# Interface mutations in a nanobody against an archaeal VapC toxin

Target, an archaeal VapC family toxin of a type II toxin-antitoxin system: MTAEIIYQEKTFFFNTYALFEITRGNKNFVPYLKEIGIVTSRLNLMELYYRLVNLDGIDKAEFYFEKFRKFCIEIDDKTLKKAMIFRVQQKRRDLSYVDCIGYIFAKYAGIKFLTGDMQFKDFDNVEYVK

Starting binder, a 120-residue nanobody: QVQLVESGGGLVQAGGSLRLSCAASGFTEYPYLMAWFRRAPGKEREFVAYINEILRRTEYTDSVKGRFTISRDHAKNTVSLQMNSLRPEDTAVYYCAKMAYENGLYVTYWGQGTRVTVSA

Predicted starting complex, target first:
């Protein structure tokens, strides 16, 4: 194996925490909003929508759902299964199903998992932003 | 049983074009992250092009941008490199590679290589 490391992509998987902080105007996430910087999943949008309906009402939830839906990528069966195996291995942390899926997807896609959730602060392959 | 088999190398005049192909077989999981590297005479192997089929994105080393195009045929499990406007400096053995990710991208499998010679 060569020791050469080729380009690191500047794309991140945004978990629900990251998406929510963007809707709140958290300036620490601004550097990550570049043209090619955002990937997420429909499961993350599901969680965001619920939270925004509860906090801001349906109009705001619709606005952000439509804003972020173009960044959603499909999660295949392999990723779902491996994420649940990972969750079993990490059961003492009580990580959410959706975060496990996003974290494992990010590994397979060769990108970092972007979150400010402290449960992930010491994990490999995490871009931690609060 | 994992195999990466390159083809399409040969001799071509400067300014010409050549298309390399790499057939991937024997993988237990589909290889979504693929790349081309090359080794010129007397030099170390260097990165040429990368394709991430999951994100549908490509990357190229600066010296080939605008001239080379990496592409993927999912159904045939092949990765191709279309090389246009070839220069003598592109003379090298070209290797197909399967990439993996763990705090950075790295090669897990190499092909045997296909020779490209670009004459003046």

The site combined the target's N-terminal residues M1, I6 and Y7 with a largely nonpolar patch formed by F105 and Y108 to I111. Target T11, I36, K82 and N125 supplied polar contacts. The nanobody engaged this surface through all three CDR loops and framework residue F47. Numbering is sequential along each chain and follows no antibody scheme.

All structures and binding outcomes described here were predicted by computation, and none came from an experiment. Each round mutated the best design so far, called the reference, and was compared with it.

## Round 1: Y50->M

Y50->M, in CDR2, was predicted to be deleterious. The tyrosine had rested against target I6, whereas the methionine variant could not be placed reliably on the target. A flexible chain may have been a poor substitute for the flat ring. The starting design remained the reference.

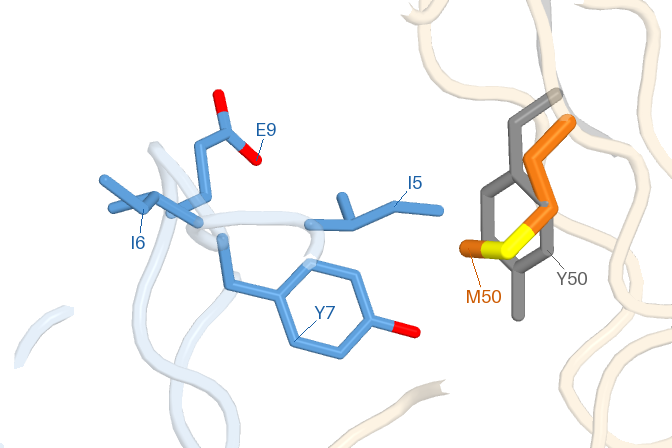
Y50->M near target I5, I6, Y7 and E9, with the old side chain in gray, the new one in orange and target residues in blue. In every panel, a dashed line is a polar contact in that particular model; only those that persist from model to model count as bonds in the text.

## Round 2: Y101->H

The prediction for Y101->H, in CDR3, was deleterious. Y101 had covered target G110, I111 and N125 and hydrogen-bonded to N125. The variant had no dependable bound model, but the smaller, more polar histidine plausibly suited this partly hydrophobic surface less well.

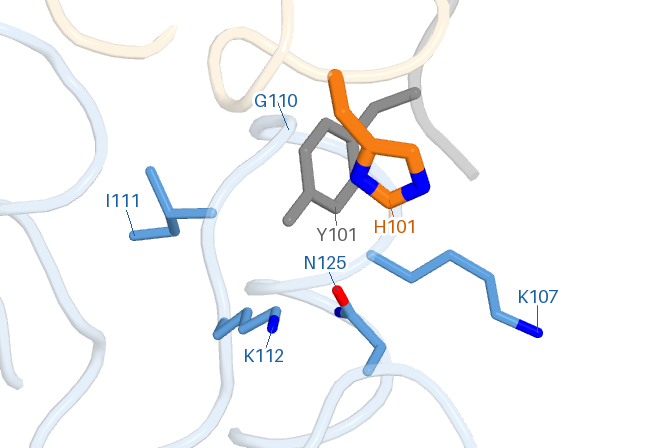
Y101->H beside target G110, I111 and N125.

## Round 3: Y101->W

Y101->W was predicted to be beneficial and became the reference. Tryptophan kept the packing against target G110 and I111 and a hydrogen bond to N125, while trading packing on N125 for contact with Q8. The binder shifted, bringing its F47 against target E4 and its Y50 against target I5 and Y7. The larger ring, the adjusted pose or both could have contributed.

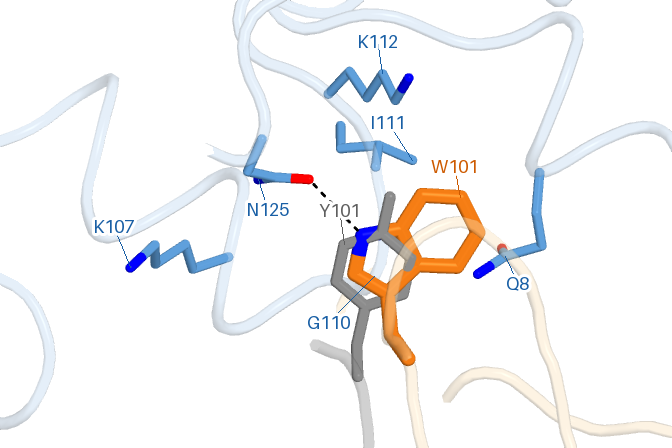
Y101->W with target Q8, G110, I111 and N125.

## Round 4: W101->F

W101->F had a beneficial predicted effect and was carried forward. Phenylalanine gave up the contact with target Q8 and the hydrogen bond to N125, but lay against G110, I111, K112 and N125. The pose moved again: binder F47 and M99 gained target I6, and binder R57 packed against target T11, while some contacts with target E4 and I5 disappeared. Ring fit therefore seemed to matter more than a side-chain hydrogen bond.

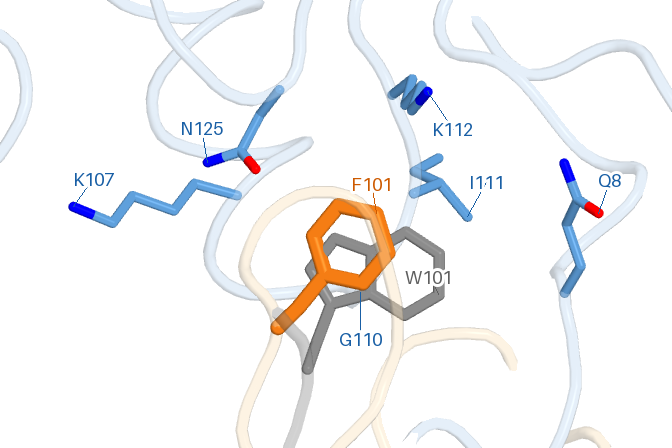
W101->F among target Q8, G110, I111, K112 and N125.

## Round 5: L55->S/M99->Y

Together, L55->S/M99->Y were predicted to be strongly deleterious. In the reference, L55 of CDR2 touched target A109, and M99 of CDR3 touched target I6. No reliable complex emerged for the variant. Serine may have removed useful nonpolar surface, or tyrosine may have crowded the interface, but the effects could not be separated.

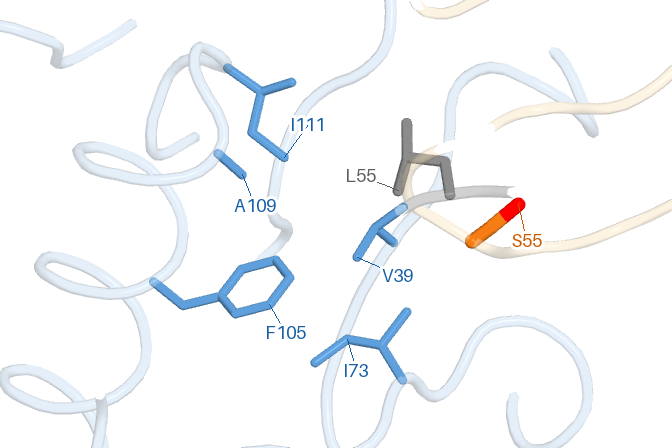
L55->S near target V39, I73, F105, A109 and I111.

## Round 6: R57->S

A deleterious effect was predicted for R57->S in CDR2. Arginine had packed against target T11 and I36, hydrogen-bonding to T11 and to the I36 backbone. Serine made no persistent contact, presumably because it was too short to reach. A new contact between binder L105 and target Y7 did not make up the loss.

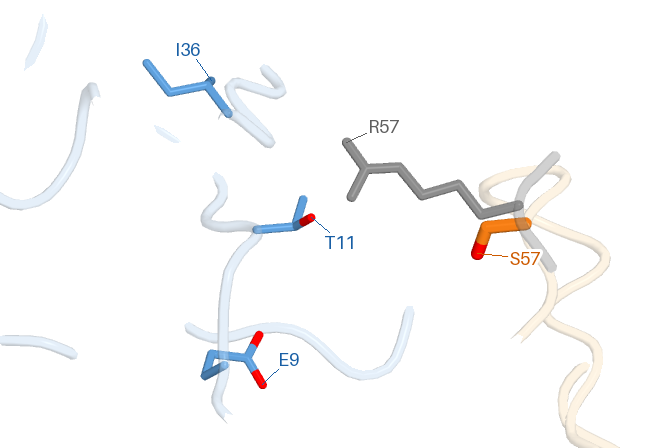
R57->S with target E9, T11 and I36.

## Round 7: E29->D/F101->T

E29->D/F101->T was predicted to be strongly deleterious. E29 of CDR1 had formed a salt bridge with target K82, and binder F101 had covered target G110 to K112 and N125. The variant's placement was uncertain. Aspartate keeps the charge but shortens the reach, and threonine offers far less surface than a ring, so either could have been responsible.

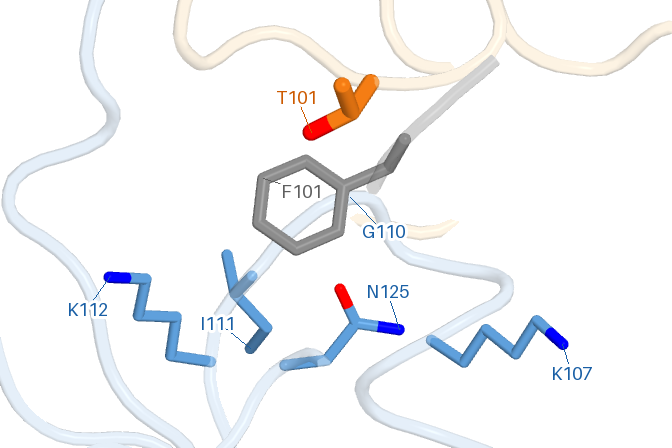
F101->T near target G110, I111, K112 and N125, with the variant superimposed on the reference pose.

## Round 8: L33->S/N103->D

For L33->S/N103->D, the predicted effect was strongly deleterious. L33 of CDR1 had contacted target A109, and N103 of CDR3 had made two backbone-mediated hydrogen bonds with target N125. Modelling gave no trustworthy bound arrangement. Lost hydrophobic packing and a new negative charge near target D124 were both possible causes.

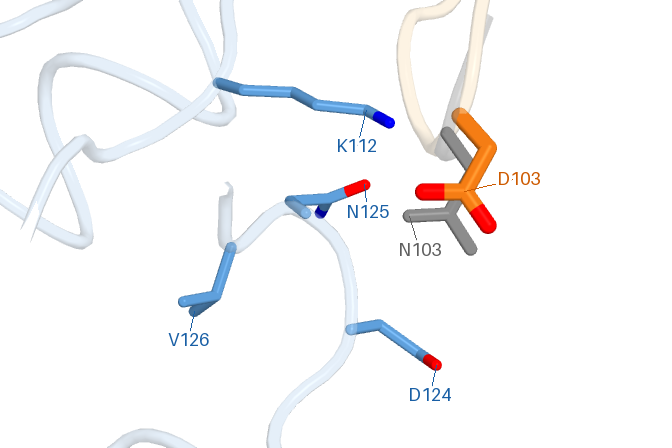
N103->D beside target K112, D124, N125 and V126, with the variant overlaid on the reference pose.

## Round 9: L105->I/V107->S

The CDR3 pair L105->I/V107->S was predicted to be strongly deleterious. Both original residues had only grazed the target's N-terminal segment, and neither replacement held a lasting contact. The pose shifted, and binder F101 left target G110, I111 and K112 for K107, while binder Y32 gained a hydrogen bond to target D76. One or both positions may therefore have helped to orient CDR3.

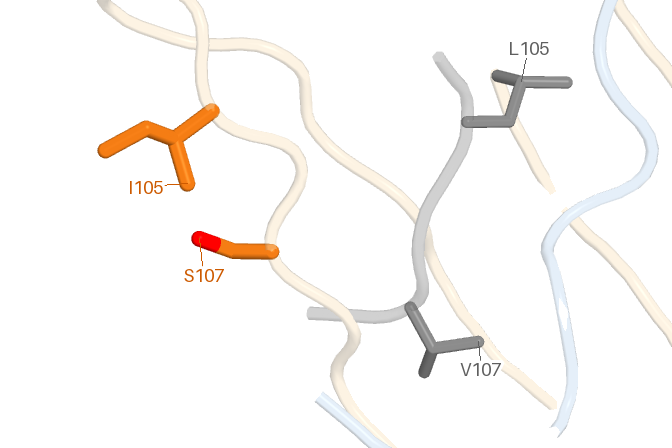
L105->I/V107->S, with the reference binder superimposed on the new pose and no target residue near enough to show.

## Round 10: I54->R

I54->R, in CDR2, was strongly deleterious in the prediction. Isoleucine had packed against target F105, Y108 and A109. Arginine lost Y108 but added a salt bridge to target D76 and a hydrogen bond to T79. Elsewhere, binder R57 and M99 lost packing contacts, and the backbone of binder N103 lost its hydrogen bond to target N125. The new polar contacts apparently did not repay the cost of fitting a long, charged residue onto a hydrophobic patch.

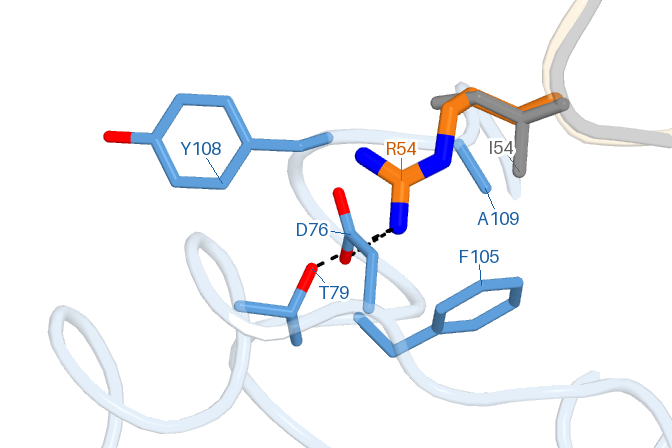
I54->R with target D76, T79, F105, Y108 and A109.

## Round 11: L105->P

L105->P was predicted to be strongly deleterious. Leucine had brushed target E4 to Y7, and proline made similarly faint contact with A3 and E4. Binder Y50 gained target Y7, but binder R57 stopped packing against target T11, and the hydrogen bond from the binder's N103 backbone to target N125 was lost. Proline restricts the backbone and may have distorted CDR3.

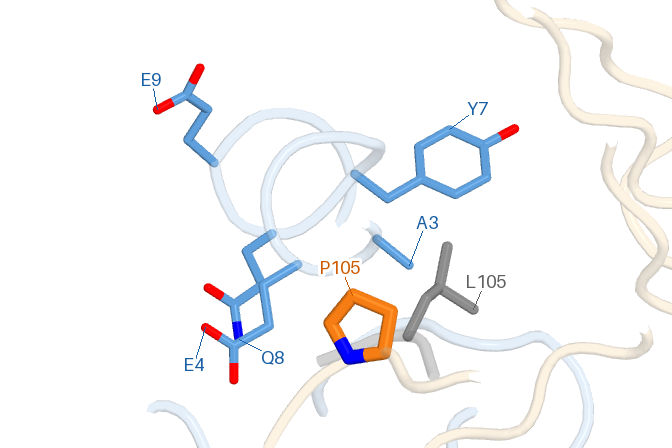
L105->P near target A3, E4, Y7 and Q8.

## Round 12: I54->T/E102->D

A strongly deleterious outcome was predicted for I54->T/E102->D. Threonine retained target F105 and A109 but lost Y108, and brought a hydroxyl to a nonpolar surface. In CDR3, aspartate left a negative charge beside target D124, as glutamate had. Binder F47 moved from target I6 to I5, binder M99 lost I6, and binder N103 lost its backbone hydrogen bond to target N125. Neither mutation was tested alone.

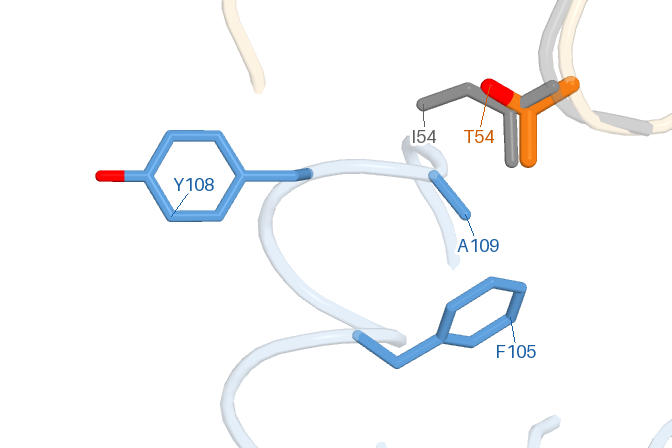
I54->T against target F105, Y108 and A109.

## Round 13: I54->V/E102->R

I54->V/E102->R was predicted to be beneficial, and both mutations entered the reference. R102 packed against target D124 and formed a salt bridge where two negative charges had faced each other. Valine kept target F105 and A109 but not Y108. Binder L55 and Y50 gained target F105 and Y7, respectively, while binder M99 and Y106 lost N-terminal contacts. Charge reversal was a plausible explanation, although its contribution was not isolated.

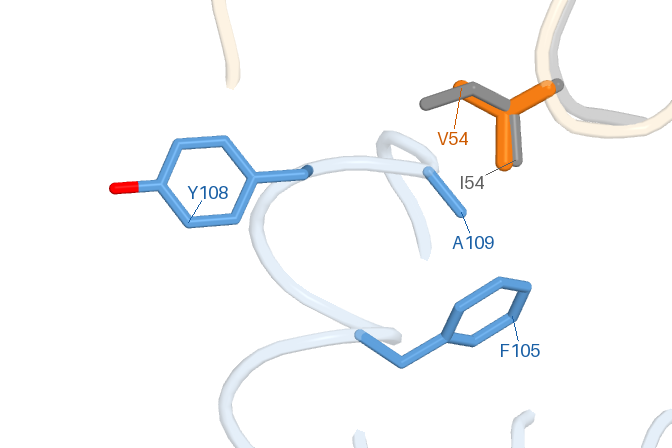
I54->V against target F105, Y108 and A109.

## Round 14: F101->W

In this background, F101->W was predicted to be strongly deleterious. Tryptophan kept target G110 and I111 and hydrogen-bonded to N125, but no longer packed against K112 or N125. Binder R102 lost its packing on target D124, and binder N103 lost both hydrogen bonds to target N125. The preference agreed with round 4 and suggested that the bulkier ring displaced its CDR3 neighbours.

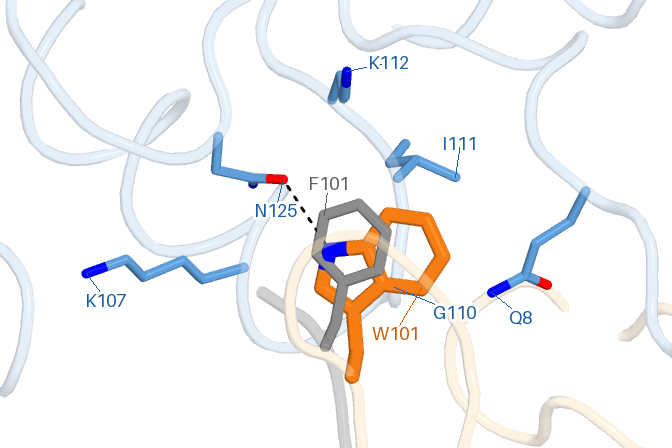
F101->W among target G110, I111, K112 and N125.

## Round 15: V54->L

V54->L was predicted to be neutral, so valine was retained. Leucine reached target Y108 in addition to F105 and A109. Binder E29 also gained packing and a hydrogen bond with target Y108, and binder Y32 bonded to target D76. The contacts did not explain why these additions brought no advantage.

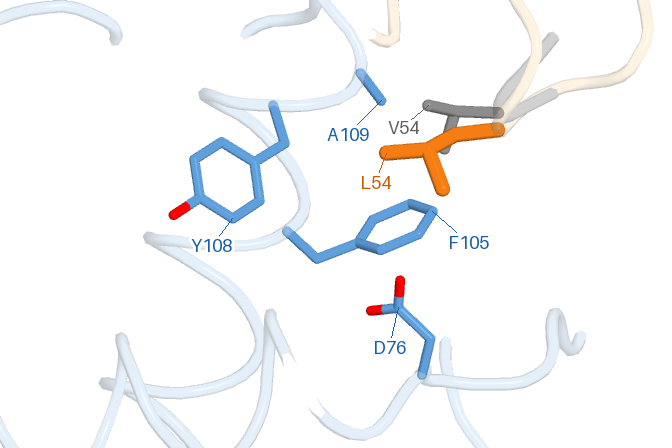
V54->L with target D76, F105, Y108 and A109.

## The final design and the target's preferences

The best design came from round 13. It differed from the start by I54->V/Y101->F/E102->R and ranked far above it in the predictions.

Final sequence: QVQLVESGGGLVQAGGSLRLSCAASGFTEYPYLMAWFRRAPGKEREFVAYINEVLRRTEYTDSVKGRFTISRDHAKNTVSLQMNSLRPEDTAVYYCAKMAFRNGLYVTYWGQGTRVTVSA

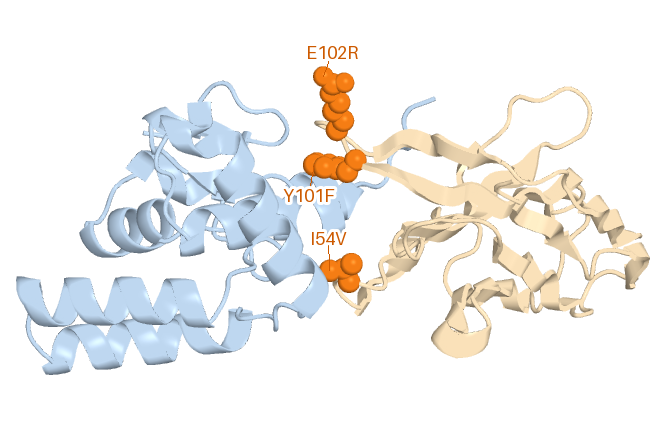
The whole final complex, with the target in pale blue, the binder in pale orange and side chains that differ from the start as orange spheres.

In the binder's CDR3, the predictions favored phenylalanine at 101 against target G110 to K112 and N125, ahead of tryptophan, tyrosine and histidine, in that order. Arginine at 102, opposite target D124, was favored in combination with V54. Binder N103 tied the loop to target N125, and the loss of its backbone hydrogen bond accompanied several of the strongly deleterious predictions.

In CDR2, they favored an aliphatic residue at 54 on target F105 and A109, with valine and leucine about equal. Tyrosine was preferred to methionine at 50, and arginine to serine at 57, where it reached target T11 and I36. The best design also kept its E29 salt bridge to target K82 and its leucines 33 and 55 on target A109, although these positions were only mutated in pairs.

The predictions argued against arginine at binder position 54, proline at 105 and the paired mutations that replaced a hydrophobic residue with serine or threonine. Extra contacts alone did not ensure better predicted binding, and CDR3 residues that hardly met the target were not necessarily free to change.